Student: The target is bacterial inosine-5'-monophosphate dehydrogenase, or possibly one domain of it: MKVKDIMSYPVIVAREETTLREIAGEMLKHKIGAMPVVDVEGKIVGIITDSDFAAKERGFPFSTFFAPQVFGRWMPKEDIEKIYEEVQNLRAKDIMTSPVITASEEEEIEEAVEKMLKYDFNHLPVVRDGVPVGMLSRHDLLKLILRNKSR

The starting design is a 68-residue minibinder: SLRNYTREQREVLEAIDMLAELYKDDVSPEVFRELKRKFERNPRGLLMKMIYILIKIMKEVEEKRRKQ

Folding the sequences together gives this model.
Amino acid sequence: MKVKDIMSYPVIVAREETTLREIAGEMLKHKIGAMPVVDVEGKIVGIITDSDFAAKERGFPFSTFFAPQVFGRWMPKEDIEKIYEEVQNLRAKDIMTSPVITASEEEEIEEAVEKMLKYDFNHLPVVRDGVPVGMLSRHDLLKLILRNKSR
Amino acid sequence: SLRNYTREQREVLEAIDMLAELYKDDVSPEVFRELKRKFERNPRGLLMKMIYILIKIMKEVEEKRRKQ
Repeated sequence: MKVKDIMSYPVIVAREETTLREIAGEMLKHKIGAMPVVDVEGKIVGIITDSDFAAKERGFPFSTFFAPQVFGRWMPKEDIEKIYEEVQNLRAKDIMTSPVITASEEEEIEEAVEKMLKYDFNHLPVVRDGVPVGMLSRHDLLKLILRNKSR
Repeated sequence: SLRNYTREQREVLEAIDMLAELYKDDVSPEVFRELKRKFERNPRGLLMKMIYILIKIMKEVEEKRRKQ
């Protein structure tokens, strides 16, 4: 079983200059939890996941993406709106995980899953010659396991 | 109660039960019962590890069946 046999494709990528607003929009539109970040040559330079948004919000003392009404009880609305706008305009390169751990599409699935276990990843980008070609997620692995009940 | 589990945790529990039935002639049912007990004690901490273990079991059974 190769990674390419179960990975999600095509992969939706972001550029280094893509804003968090745009990334959040792409994640909602495509129902995905992660996006590789690419340079001008299409080579992977990082990854952004939904958990990266949570970690960045911890660095800002509030969750400003999805809970402004909670912060409105504790801070002036104008301060929350300013922080929210600032976070929305951060770029992928400002918050992405780099260097990125990846899998080859020709790699055995066990090897890729060992990386996901070792580094506690929910998502692992799949590359060919440094170019993203897919994404391996826990959901893909569970689908593989559960698909066998049809046999 | 199953309401204490996330969707992925429920899917792991379903996968254990399914593989126990699918592989009842290849793997002792006690193996899957013990895996389930361990997972239930720490579902958040064992989520990825359990997925890995189940994939390893599937590979081993497939290899054994191919050689028959």

Where does it sit?

Tutor: Its first and third helices lie against a mostly helical site, target residues 109 to 121 and 138 to 150, where hydrophobic side chains mix with charged ones. Every structure here is computed, and every effect comes from comparing predicted interfaces rather than from measurement. Each variant is judged against the parent, the best design so far.

Student: Take L47M+K56E. Binder L47 rests against target R138, and binder K56 grazes target E110. What is the predicted consequence for binding?

Tutor: Improvement, so this becomes the parent. M47 and E56 keep the same partners, while binder L22 loses target N148. Flexible methionine may fit better along the arginine, but the contacts don't explain the gain.

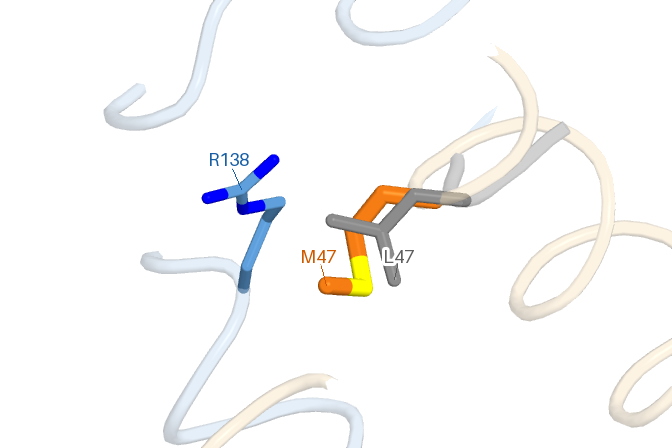
Binder change L47M beside target R138, with the old side chain gray, the new one orange and target residues blue. Here and below, any dashes link polar atoms that lie close in one sampled model; some don't hold up in repeat predictions, and the text doesn't count them.

Student: In L22F+K59I, the leucine being replaced lies against target R151, and the lysine against target E110. Is this predicted to bind worse than the parent?

Tutor: Yes, far worse, with no reliable placement on the target. Isoleucine cannot complement E110's charge, and phenylalanine may be too bulky at the edge. Either could be responsible.

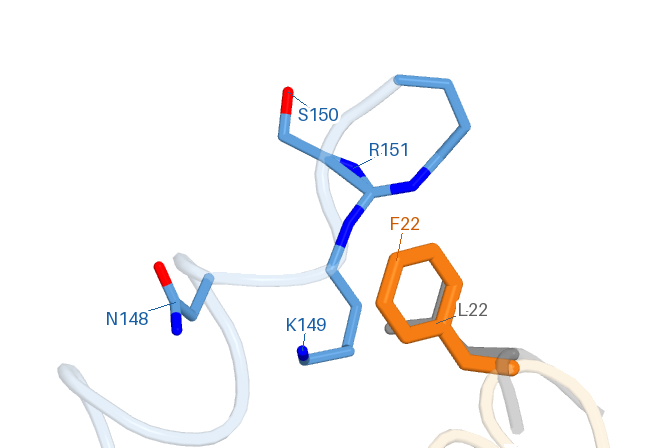
L22F near target N148, K149, S150 and R151.

Student: L22H+K49R+R65N also replaces the leucine beside target R151. Binder K49 skims target L117, and binder R65 has no steady partner. Is the predicted effect on affinity positive, negative or null?

Tutor: Strongly negative. R49 settles against L117, N65 stays unengaged, and H22 only brushes R151. Both variants replacing L22 fare badly, which suggests leucine suits that spot, though neither isolates it.

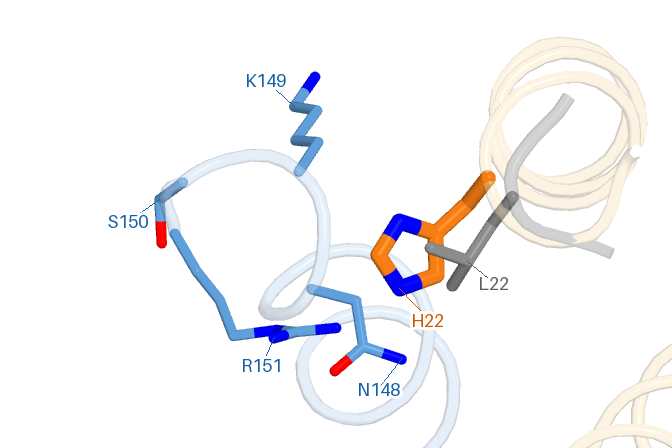
L22H near target N148, K149, S150 and R151.

Student: How would you rate I55V+R65I for predicted affinity? Binder I55 contacts target L141 and I145, while R65 is free of the target.

Tutor: Negative, most likely, and by a lot: no convincing complex forms in the prediction. Valine is a carbon shorter and may leave that hydrophobic patch underfilled, although R65I could contribute.

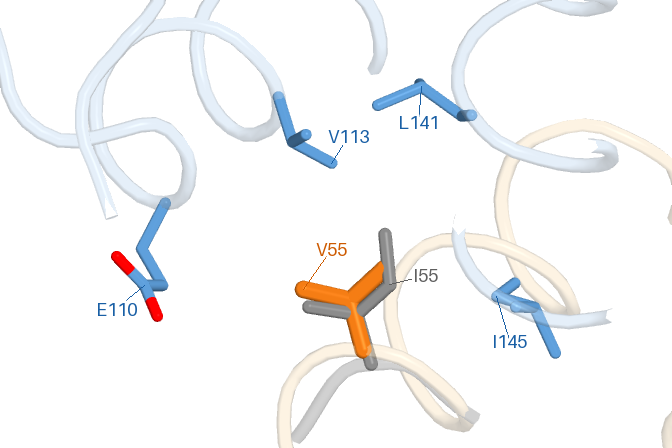
I55V among target E110, V113, L141 and I145.

Student: For R7Q+E8D, binder R7 has no lasting contact, while E8 forms a salt bridge with target R138 and touches L142. Is predicted binding tighter or looser?

Tutor: Looser. D8 keeps both contacts and Q7 gains none, so the contacts leave this unexplained. Aspartate's shorter reach and weaker preference for helices are possible causes.

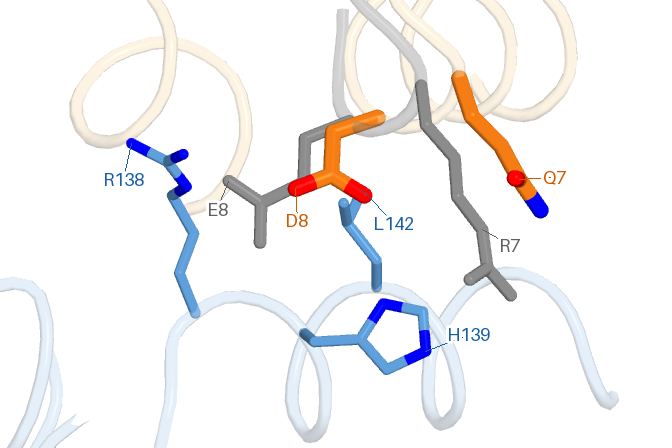
E8D and R7Q near target R138, H139 and L142.

Student: R44E+K49E reverses two charges. Binder R44 holds nothing on the target, and K49 just reaches target L117. A verdict on the predicted result?

Tutor: Improvement, and both changes are carried forward. E44 makes a salt bridge with target R138, while E49 still only grazes L117. Replacing a like charge near R138 with an opposite one is the likeliest reason.

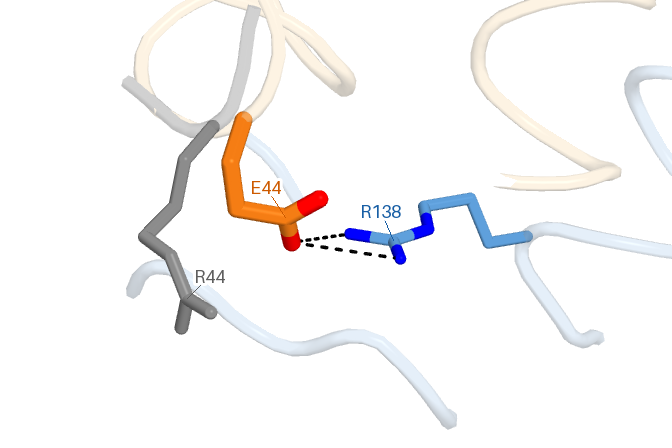
R44E beside target R138.

Student: With E8A+Y52F, binder E8 pairs with target R138 and touches L142. Binder Y52 covers target V113, E114 and L117, hydrogen bonding to E114. Is it expected to be a worse binder?

Tutor: Yes, much worse, and its position becomes uncertain. Alanine lacks the carboxylate and phenylalanine the hydroxyl. Removing polar anchors from both helices at once may be too costly, but their shares are unknown.

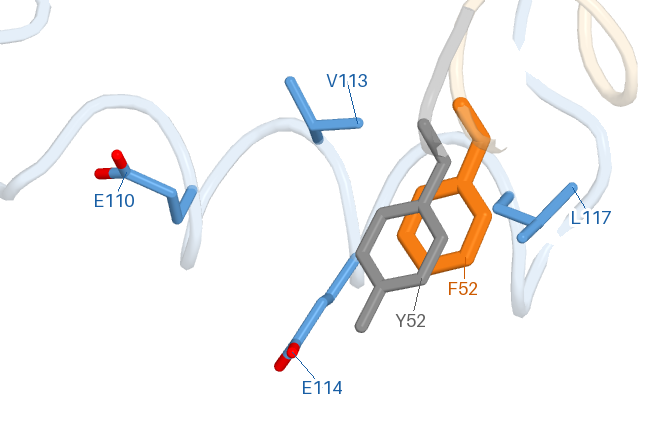
Y52F among target E110, V113, E114 and L117.

Student: Consider M18E+I51Y+L54I. Binder M18 lies along target I145, L146, N148 and K149; I51 meets R138, L141 and L142; L54 brushes I145. Is the modelled effect positive, negative or null?

Tutor: Heavily negative, with no dependable binding arrangement. Glutamate brings charge to a partly hydrophobic surface, and tyrosine may overcrowd the space by L141 and L142. No single change can be blamed.

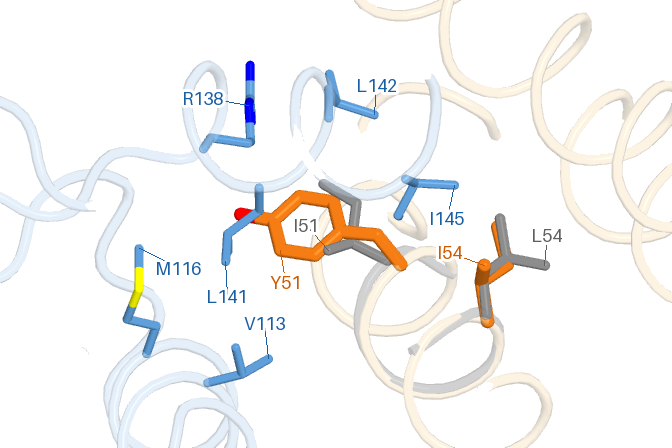
I51Y and L54I, laid onto the parent's pose, near target V113, M116, R138, L141, L142 and I145.

Student: In M48L+M50V+I55Y, binder M48 contacts target M116, L117 and R138, M50 has no steady partner, and I55 now touches only I145. How does it rate for predicted affinity?

Tutor: Positive, most likely, making it the new parent. L48 keeps the same neighbors, and V50 stays off the target. Y55 spreads across target I109, E110, L141, L144 and I145 and hydrogen bonds to E110.

Elsewhere, binder V12 gains target L142, L19 gains I145, and Y23 hydrogen bonds to N148, while E8 loses L142 and Y52 eases away from E114. Y55 is the probable driver, its ring covering hydrophobic surface and its hydroxyl meeting the acid, but it is not isolated.

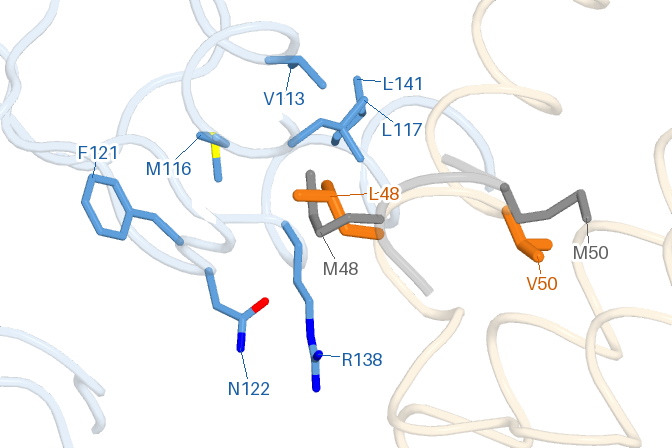
M48L and M50V with target V113, M116, L117, F121, N122, R138 and L141.

Student: Y52R+Y55K replaces that tyrosine and binder Y52, which lies over target E110, V113 and L117. Tighter or looser in the prediction?

Tutor: Far looser, with no trustworthy placement. Positive charges might seem suited to the target's nearby glutamates, but much of the surface beneath these rings is hydrophobic, and charged chains probably cover it poorly.

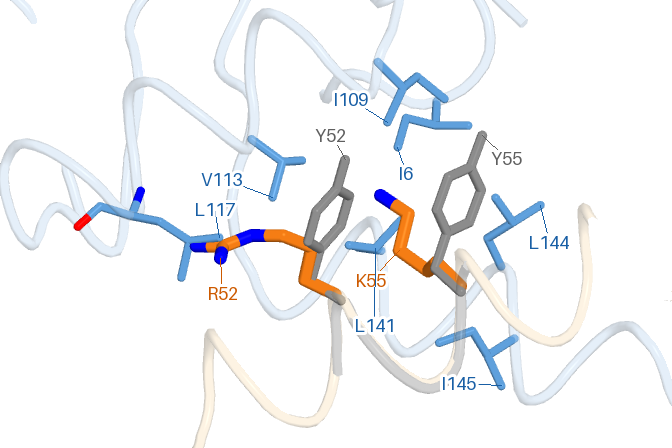
Y55K and Y52R, laid onto the parent's pose, near target I6, I109, V113, L117, L141, L144 and I145.

Student: For E49L+E62T, binder E49 lightly touches target L117, and E62 does the same with N148. What is the predicted consequence?

Tutor: Decline, a steep one, leaving the binder without a settled position. Such faint contacts don't explain it. Leucine and threonine might alter the third helix's stability or how it sits.

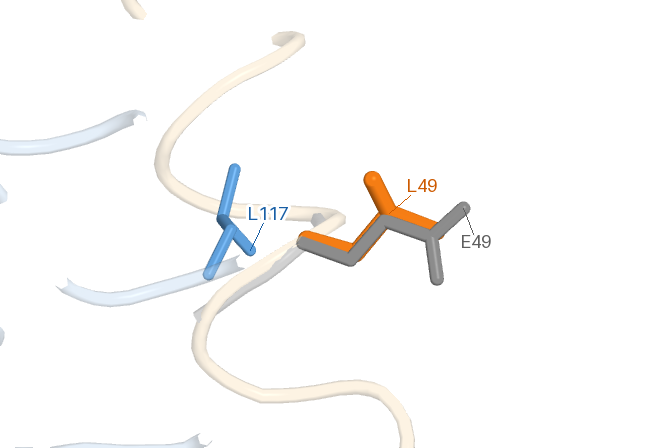
E49L, laid onto the parent's pose, beside target L117.

Student: E40K+E56K changes two binder glutamates, neither in steady contact with the target. Is predicted binding worse than the parent's?

Tutor: No, it is predicted to bind better, and it becomes the parent. Neither lysine engages the target, but binder Y52 regains its contact and hydrogen bond with target E114. Less negative charge near that acidic stretch may help indirectly. Position 56 is back to its starting lysine, so the earlier glutamate appears dispensable.

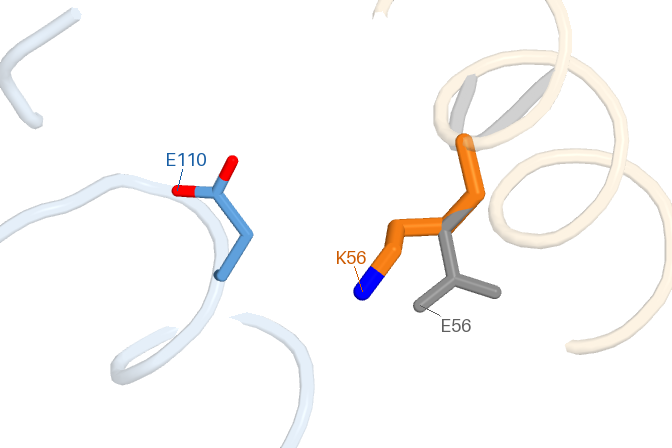
E56K near target E110.

Student: In M47Q+I51E, binder M47 leans on target R138, and I51 on L141 and L142. Positive, negative or null for computed affinity?

Tutor: Sharply negative, and the complex is no longer credibly placed. Burying a carboxylate against leucines would be costly, so I51E is the stronger suspect, though M47Q comes with it.

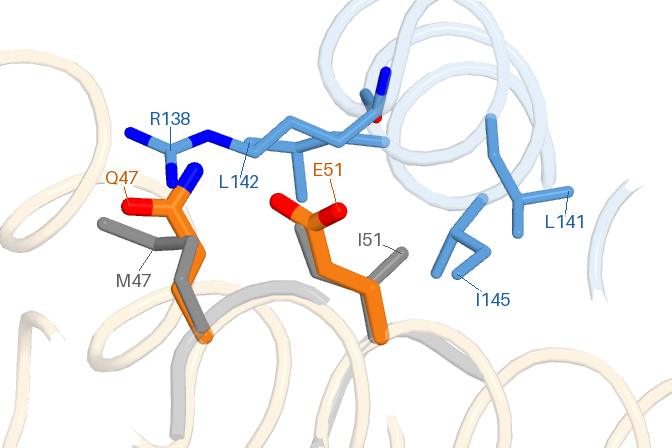
I51E and M47Q, laid onto the parent's pose, near target R138, L141, L142 and I145.

Student: What rating does E11L+S28P get for predicted affinity? Binder E11 touches target L146, and S28 sits in a loop without a target partner.

Tutor: Null, most likely, so the parent stays. L11 still meets L146, P28 stays clear, and binder E14 loses L146. Position 11 appears not to need its charge, yet leucine brings no evident benefit.

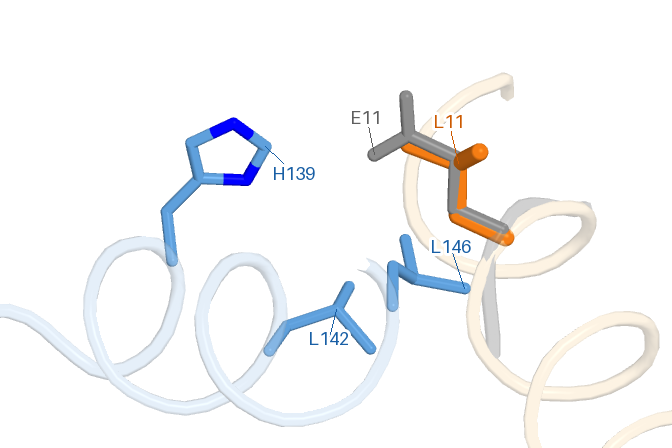
E11L near target H139, L142 and L146.

Student: E11I+A15M changes two binder residues that both contact target L146. Is it modelled as tighter or looser?

Tutor: Much looser, with no clear way of docking. Since leucine is tolerated at 11, methionine crowding the small space at 15 seems likelier, although isoleucine's branching close to the backbone could also matter.

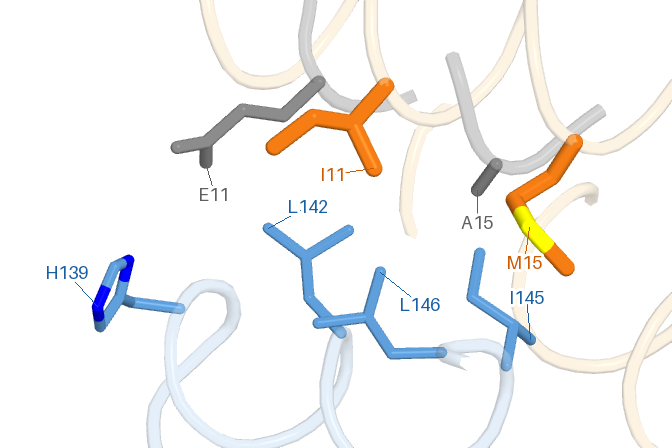
E11I and A15M near target H139, L142, I145 and L146.

Student: In E14D+Y52N, binder E14 touches target L146. Y52 spans target E110, V113, E114 and L117, with its hydrogen bond to E114. A verdict on the prediction?

Tutor: Decline. D14 no longer holds L146, and N52 keeps only V113 and L117, losing the hydrogen bond. Both shorter side chains plausibly fall short of their former partners.

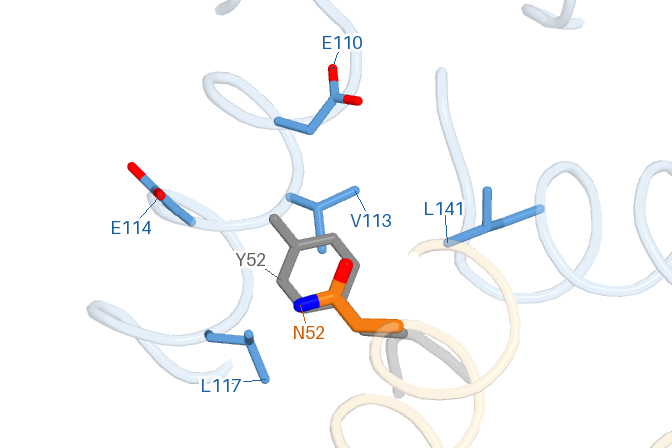
Y52N among target E110, V113, E114, L117 and L141.

Student: Which design is best overall?

Tutor: The one reached with E40K+E56K. It differs from the start by E40K+R44E+L47M+M48L+K49E+M50V+I55Y and is predicted to bind far better, through a confidently modelled interface: SLRNYTREQREVLEAIDMLAELYKDDVSPEVFRELKRKFKRNPEGLMLEVIYILYKIMKEVEEKRRKQ

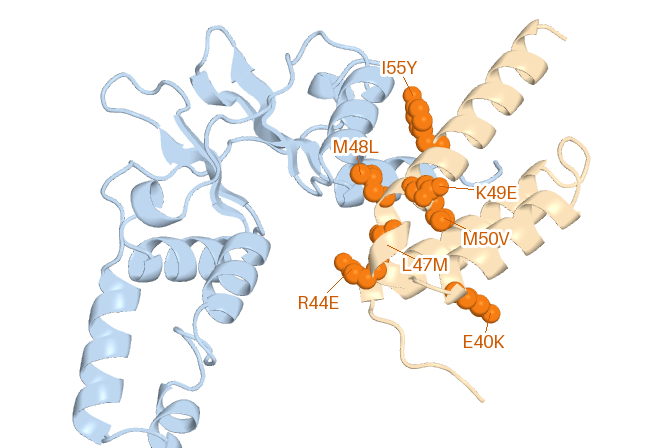
The final complex, with the target pale blue, the binder pale orange and side chains that differ from the start as orange spheres.

Student: What does this target want from a binder?

Tutor: The predictions favor a hydrophobic center with matched polar edges. On the binder's third helix, that means M47 and L48 beside target R138, with L48 also reaching M116 and L117, and I51 against L141 and L142. Tyrosines at 52 and 55 cover hydrophobic surface while hydrogen bonding to target E114 and E110.

On the first helix, binder V12, a small A15, M18 and L19 line target L142, I145 and L146, and Y23 hydrogen bonds to N148. Around the rim, binder glutamates at 8 and 44 pair with target R138, and binder K59 with target E110.

The predictions disfavor charge at binder positions 18, 51, 52 and 55, extra bulk at 15 and 51, shorter side chains at 8, 52 and 55, and replacing L22 or K59. Because every variant combines changes, these preferences for individual positions remain inferences.